User: The target is large ribosomal subunit protein eL27 from Caenorhabditis elegans: MGKIMKPGKVVLVLRGKYAGRKAVVVKQQDEGVSDRTYPHAIIAGIDRYPLKVTKDMGKKKIEKRNKLKPFLKVVSYTHLLPTRYSVDVAFDKTNINKEALKAPSKKRKALVEVKSKFEERYKTGKNKWFFTKLRF

The starting binder is a nanobody: QVQLVESGGGLVQPGGSLRLSCAASGFTFDESFDTWVRQAPGKGPEWIATINSDGYAAYDDSTKGRFTISRDNAKNTLYLQMTSLKPEDTALYYCAKRVLIERDGDVYETFYRGPGTQVTVSS

Predicted structure:
């Protein structure tokens, strides 16, 4: 049970601004801590998904459509639904942590890393389901 | 082919209770997310609750504490126990099953939806 939310696990976000999104666990806190006494996790997901590309599109148009907008959030386990699937993307925990999410400039830097790593993964063609918006 | 059939709807007085069932038949799946959704006349669909194959469940705030989702894997049946029903709960309730299939190192999904069962809460 406690390892269900391990780093890389894909979860469905069920509440809030990002309800309906898929996300990966960056860092889990199964037993809670003093600032949040309930189980919670840092999750990284996709706010605006990449657009479809075709063989007929020019290189410049393809590059624009391959871009995505990520999000980072600390979320209670009760607002997440775990899947059995994982995305193998490693995040720098010194850059992406709860303290960074409290400071706007640090959060922006953390989002740059998330965006870069998600876009690299997307361009490989792997994990297509993760990069497709969930219906409902 | 997966087929979903809901039952257990009907007319009930405010404050009453109903238990909805969604019987699934078809193929064995690697992973699924089973969902109850409702739709009142003239409104878009409203998510109620989702449960995965391991029994992990999550709920919309508007019905949390009054509605309980559960799943009986042996009977391949999804349930929604509704209590303290209000006229605002009047809607077509349907189940949906999202099945995730891993193929060639990627995950694909297939979506199934039942025809729904009507719940009417009225004096």
């Amino acid at each position: 049970m406690g390892k269900i939310m391990k780093p890389g696990k894909v979860v469905l976000v069920l509440r809030g601004k990002y309800a309906g999104r898929k996300a990966v666990v960056v860092k889990q806190q199964d037993e809670g801590v003093s600032d949040r006494t309930y189980p919670h996790a840092i999750i990284a997901g996709i706010d605006r998904y990449p657009l479809k590309v075709t063989k007929d599109m020019g290189k410049k148009k393809i590059e624009k459509r391959n871009k995505l907008k990520p999000f980072l959030k600390v979320v209670s386990y009760t607002h997440l639904l775990p899947t059995r699937y994982s995305v193998d993307v490693a995040f720098d925990k010194t850059n992406i942590n709860k303290e960074a999410l409290k400071a706007p400039s640090k959060k922006r830097k953390a989002l740059v890393e998330v965006k870069s790593k998600f876009e690299e993964r997307y361009k490989t063609g792997k994990n297509k389901w993760f990069f497709t918006k969930l219906r409902f | 082919q997966v087929q979903l059939v809901e039952s257990g709807g009907g007319l009930v007085q405010p404050g009453g209770s109903l238990r909805l069932s969604c019987a699934a038949s078809g193929f064995t799946f690697d992973e699924s997310f089973d969902t109850w959704v409702r739709q009142a006349p003239g409104k878009g669909p409203e998510w109620i609750a989702t449960i995965n194959s391991d029994g992990y469940a999550a709920y919309d705030d508007s019905t949390k504490g009054r509605f309980t989702i559960s799943r009986d894997n042996a009977k391949n049946t999804l349930y929604l126990q509704m209590t303290s029903l209000k006229p605002e709960d009047t809607a077509l309730y349907y189940c949906a099953k999202r099945v995730l299939i891993e193929r060639d190192g990627d995950v694909y999904e297939t979506f199934y939806r039942g025809p729904g069962t009507q719940v009417t809460v009225s004096s």

What is the site like?

Model: It spans helices, strands and loops. The target offers hydrophobic side chains such as Leu12, Leu14 and Leu81, aromatics such as Tyr77, Tyr85 and Trp129, and positive charges such as Arg15 and Arg84. Numbering is sequential along each chain, not an antibody scheme. Every structure and binding effect here is a prediction, presumably a reasonable guess, and none is measured.

User: What does F33W do in the binder's CDR1?

Model: It ranks just as poorly as the start. Neither design has a reliable predicted placement on the target, so there are no trustworthy contacts by which to judge the larger ring. The start remains the reference, the design to beat.

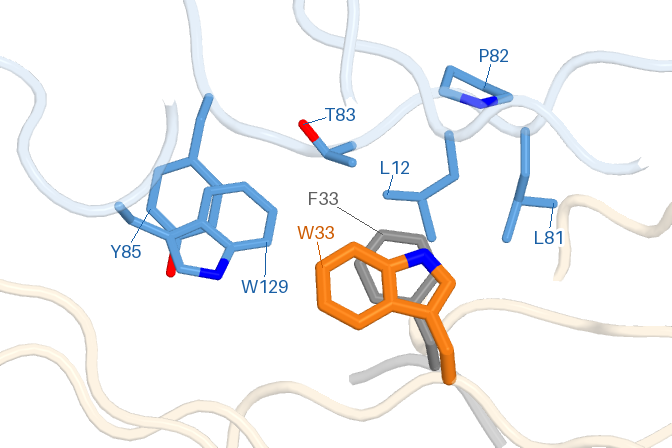
F33W with target Leu12, Leu81 and Thr83, showing the old side chain in gray, the new in orange and target residues in blue. Throughout, dashed lines are the polar contacts of just the one model drawn; the discussion ignores those that don't recur across predictions.

User: And A58F/Y59L, in CDR2?

Model: Computed binding stays equally poor. Adding a ring at 58 while removing one at 59 leaves the pose uncertain, and neither change is kept.

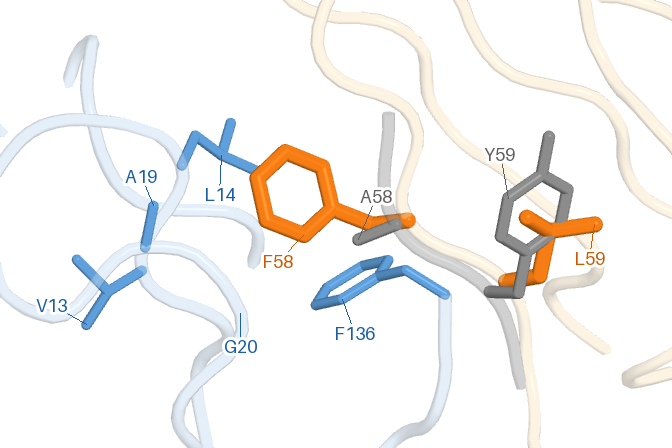
A58F/Y59L with target Val13, Leu14 and Phe136, the old binder laid onto the new pose.

User: How about D106Y/F111Y, in CDR3?

Model: There is no predicted gain or loss. Trading a negative charge for a ring at 106 and adding a hydroxyl at 111 still yields no dependable interface, so both are dropped.

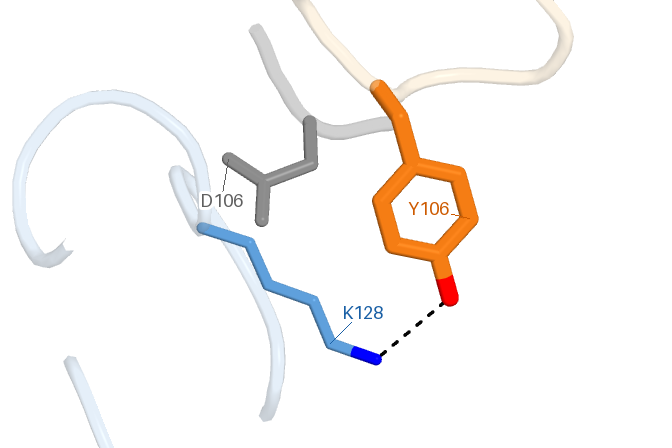
D106Y with target Lys128, the old binder laid onto the new pose.

User: What happens with F33Q/N52V?

Model: It ranks level with the start, which stays the reference. CDR1 position 33 becomes polar and CDR2 position 52 hydrophobic, but how the nanobody docks remains unresolved.

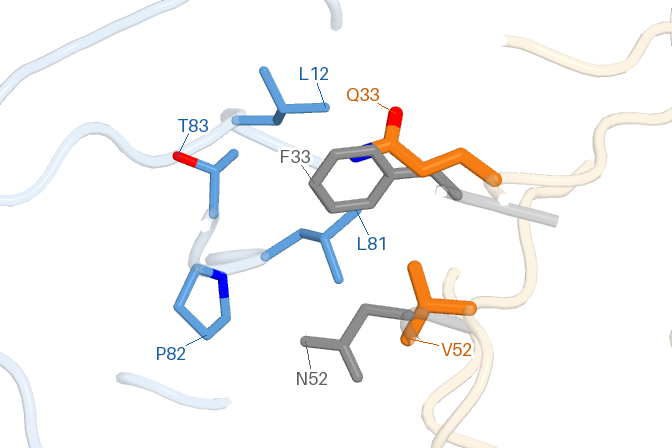
F33Q/N52V with target Leu12, Leu81, Pro82 and Thr83.

User: What about A58V?

Model: Computed binding goes up, and this becomes the reference. The binder now has a defined pose, with Val58 in CDR2 against target Leu14 and Thr78. Valine's two extra methyl groups plausibly reach nonpolar surface that alanine cannot. The earlier phenylalanine may be too large, although it comes with another change.

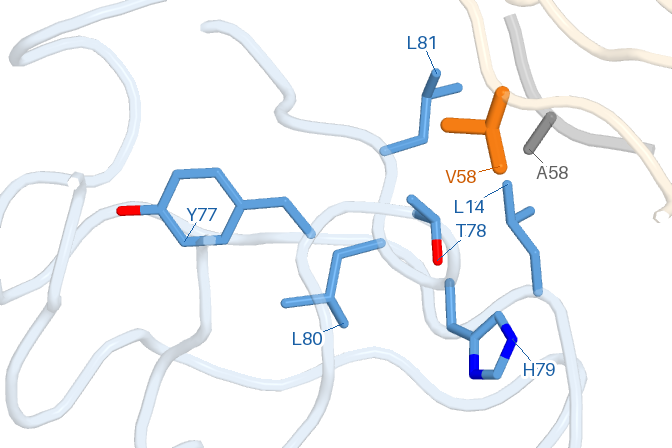
A58V with target Leu14, Thr78, His79 and Leu81.

User: From there, what does V58I/F111Y do?

Model: It ranks far lower and is discarded. In the reference, binder Val58 meets target Leu14 and Thr78, and binder Phe111 rests against target Phe136. With both changed, the pose becomes unreliable. An extra carbon at 58 could crowd the fit, or a hydroxyl at 111 could be costly to bury, but the trial cannot separate them.

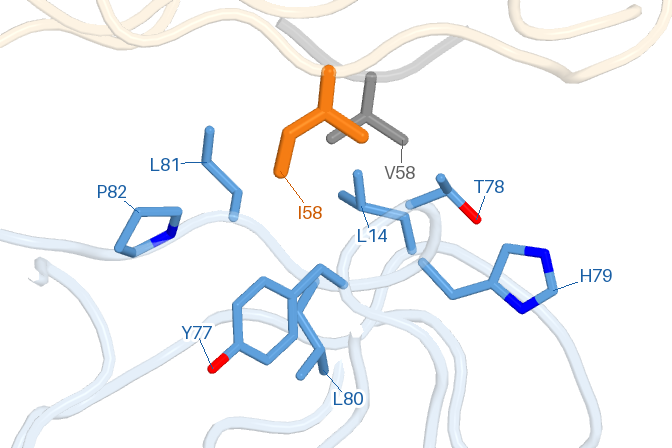
V58I with target Leu14, Thr78, His79 and Leu81.

User: And V58Q/L100V?

Model: That is a predicted loss, so the reference stands. Glutamine puts a polar amide where valine meets target Leu14 and Thr78. In CDR3, valine shortens the side chain that lies against target Tyr85 and Trp129. Either change might weaken a hydrophobic contact, and no clear docking survives.

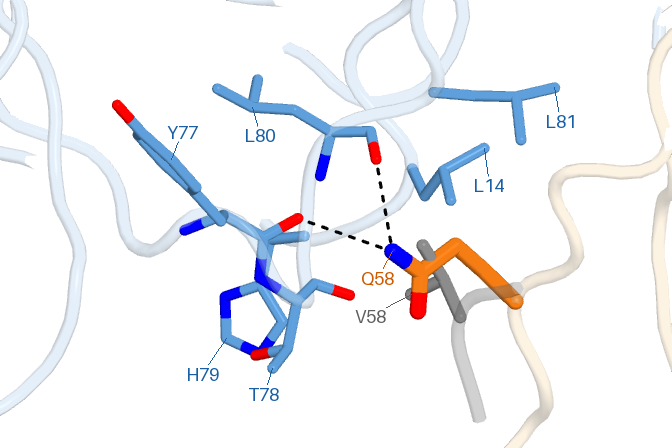
V58Q with target Leu14, Thr78 and Leu81.

User: How does I101W/F111Y fare?

Model: Computed binding goes down, and the pair is set aside. The binder's placement again becomes doubtful. In the reference, Ile101 in CDR3 has no consistent partner, whereas Phe111 touches target Phe136. Tyr111 features in two losses, which makes it a suspect, though neither isolates it.

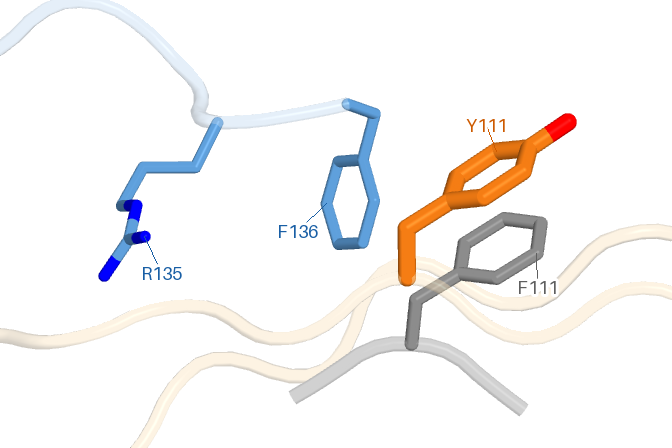
F111Y with target Arg135 and Phe136.

User: What about I51N/Y56F, both in CDR2?

Model: The predicted loss is large, and the reference holds. Binder Tyr56 touches target Met1 and Pro82 and hydrogen-bonds to the backbone of target Tyr77, while the variant has no credible pose. Phenylalanine lacks the hydroxyl for that bond. Binder Ile51 makes no steady target contact, but a polar replacement might unsettle the loop, so either change could be responsible.

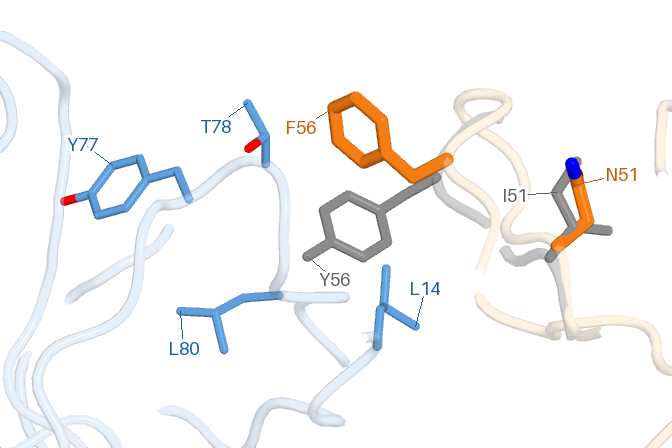
I51N/Y56F with target Leu14, Tyr77, Thr78 and Leu80, the old binder laid onto the new pose.

User: What does F33L do alone?

Model: It ranks far below the reference and is dropped. Binder Phe33 sits against target Leu12, Leu81 and Thr83, and with leucine the interface is no longer well defined. Both are hydrophobic, so size or shape probably matters in this design.

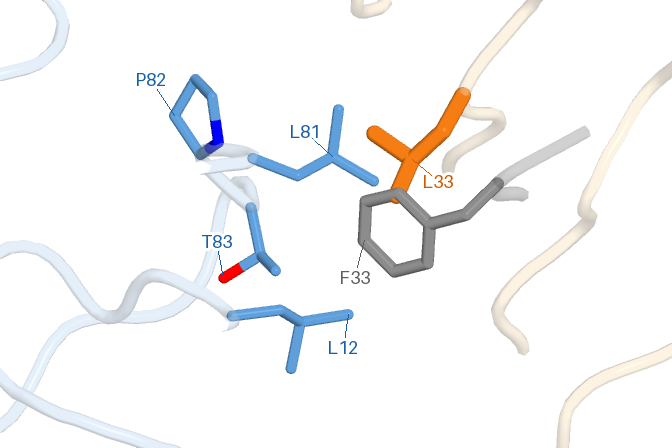
F33L with target Leu12, Leu81, Pro82 and Thr83.

User: And Y56W/I101W?

Model: This is a large predicted gain, and both changes enter the reference. Binder Trp56 keeps tyrosine's contacts with target Met1 and Pro82 and adds Ile4, Met5, Tyr77 and Leu81. Its hydrogen bond goes to the backbone of target Leu80 instead of Tyr77. The indole seems to suit this patch by combining a broad nonpolar face with an NH donor.

Nearby, binder Thr50 now reaches target Leu14, and binder Val58 reaches target His79. Binder Trp101, like the isoleucine it replaces, has no lasting contact with the target.

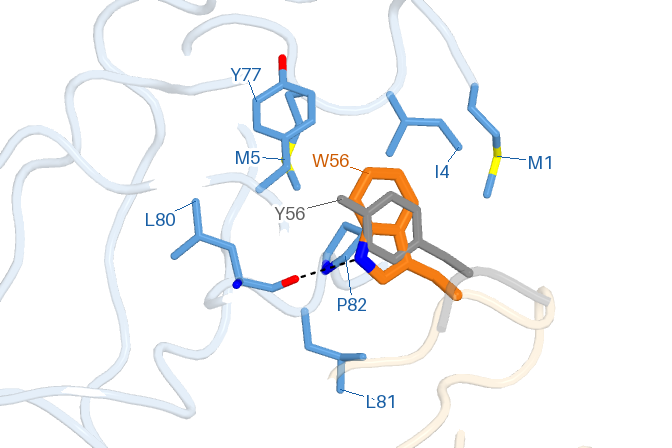
Y56W with target Ile4, Met5, Tyr77, Leu80 and Pro82.

User: What if W56Y restores the tyrosine while Trp101 stays?

Model: Computed binding goes down sharply, so Trp56 is retained. Tyrosine touches target Met1, Leu81 and Pro82 but loses Ile4, Met5, Tyr77 and the bond to Leu80. Binder Val58 loses target His79 and Leu81, and binder Thr50 shifts from target Leu14 to Leu81.

A new salt bridge from binder Asp60 to target Arg15 and a hydrogen bond from binder Glu102 to target Tyr85 do not compensate. This single change points to Trp56 as the main source of the preceding gain.

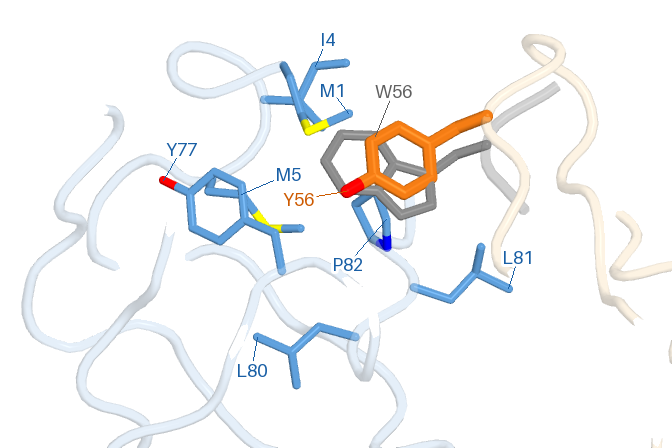
W56Y with target Ile4, Met5, Tyr77, Leu80 and Pro82.

User: How about W56R/T110S?

Model: It ranks far lower, and neither change is kept. The contacts of binder Trp56 give way to an uncertain pose. Arginine can donate hydrogen bonds, but its charged, flexible side chain probably suits the nonpolar patch poorly. Thr110 in CDR3 has no steady target partner, making it the less likely cause, though it is not excluded.

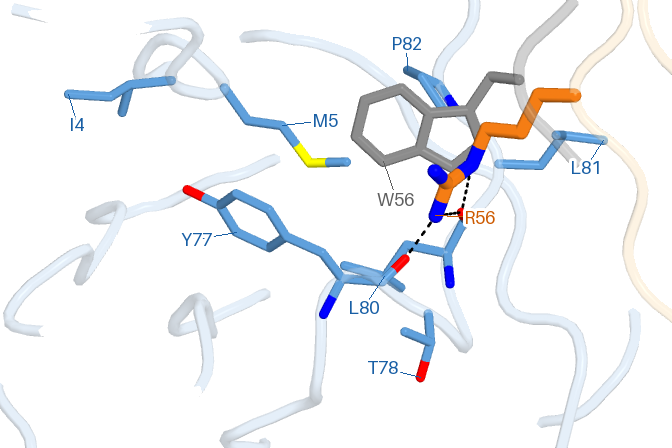
W56R with target Ile4, Met5, Tyr77, Leu80 and Leu81.

User: What does E31F/F33I do in CDR1?

Model: It brings a slight predicted gain and becomes the reference. Binder Phe31 keeps glutamate's contact with target Arg84 and adds Thr83. Binder Ile33 keeps target Leu12 and Leu81 but gives up Thr83. Elsewhere, binder Thr50 gains target Leu81, while binder Asp106 loses its salt bridge to target Lys128.

Phe31 may cover surface that the smaller residue at 33 vacates. That could explain why isoleucine is tolerated where leucine is not, but so could its different branching or the presence of Trp56. Neither change can be credited alone.

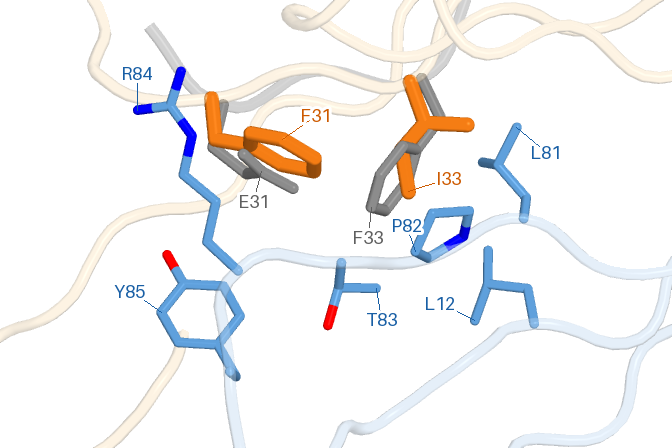
E31F/F33I with target Leu12, Leu81, Thr83 and Arg84.

User: Which design is best overall?

Model: The one carrying E31F/F33I/Y56W/A58V/I101W, which ranks far higher than the start and has a confidently predicted interface. Its sequence is: QVQLVESGGGLVQPGGSLRLSCAASGFTFDFSIDTWVRQAPGKGPEWIATINSDGWAVYDDSTKGRFTISRDNAKNTLYLQMTSLKPEDTALYYCAKRVLWERDGDVYETFYRGPGTQVTVSS

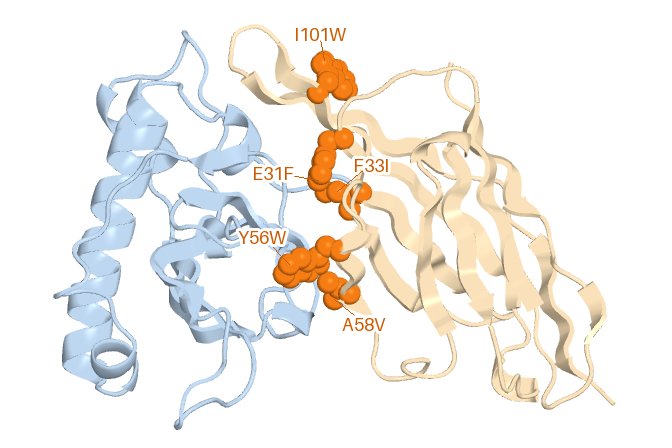
The whole final complex, with the target pale blue, the binder pale orange and side chains that differ from the start as orange spheres.

User: So what does this target want from a binder?

Model: The predictions most clearly favor two CDR2 residues. Tryptophan at 56 covers target Ile4, Met5, Tyr77, Leu81 and Pro82 and bonds to the Leu80 backbone. A compact valine at 58 fits against target Leu14, Thr78, His79 and Leu81. In CDR1, they favor hydrophobic cover for target Leu12, Leu81 and Thr83, from Phe33 or, slightly better, Phe31 with Ile33.

In CDR3, Leu100 and Val107 lie against target Tyr85 and Trp129, and Phe111 against target Phe136. Binder Asp54 and Asp61 form modelled salt bridges with target Arg84 and Arg15, respectively, though no trial tests their worth.

The predictions disfavor tyrosine in place of Trp56, and leucine at 33 at least alongside Tyr56. With less certainty, because the changes come in pairs, they also argue against arginine or phenylalanine at 56, isoleucine or glutamine at 58, asparagine at 51, valine at 100 and tyrosine at 111. Hydrophobicity alone appears insufficient: each side chain needs a shape that fits its part of the target.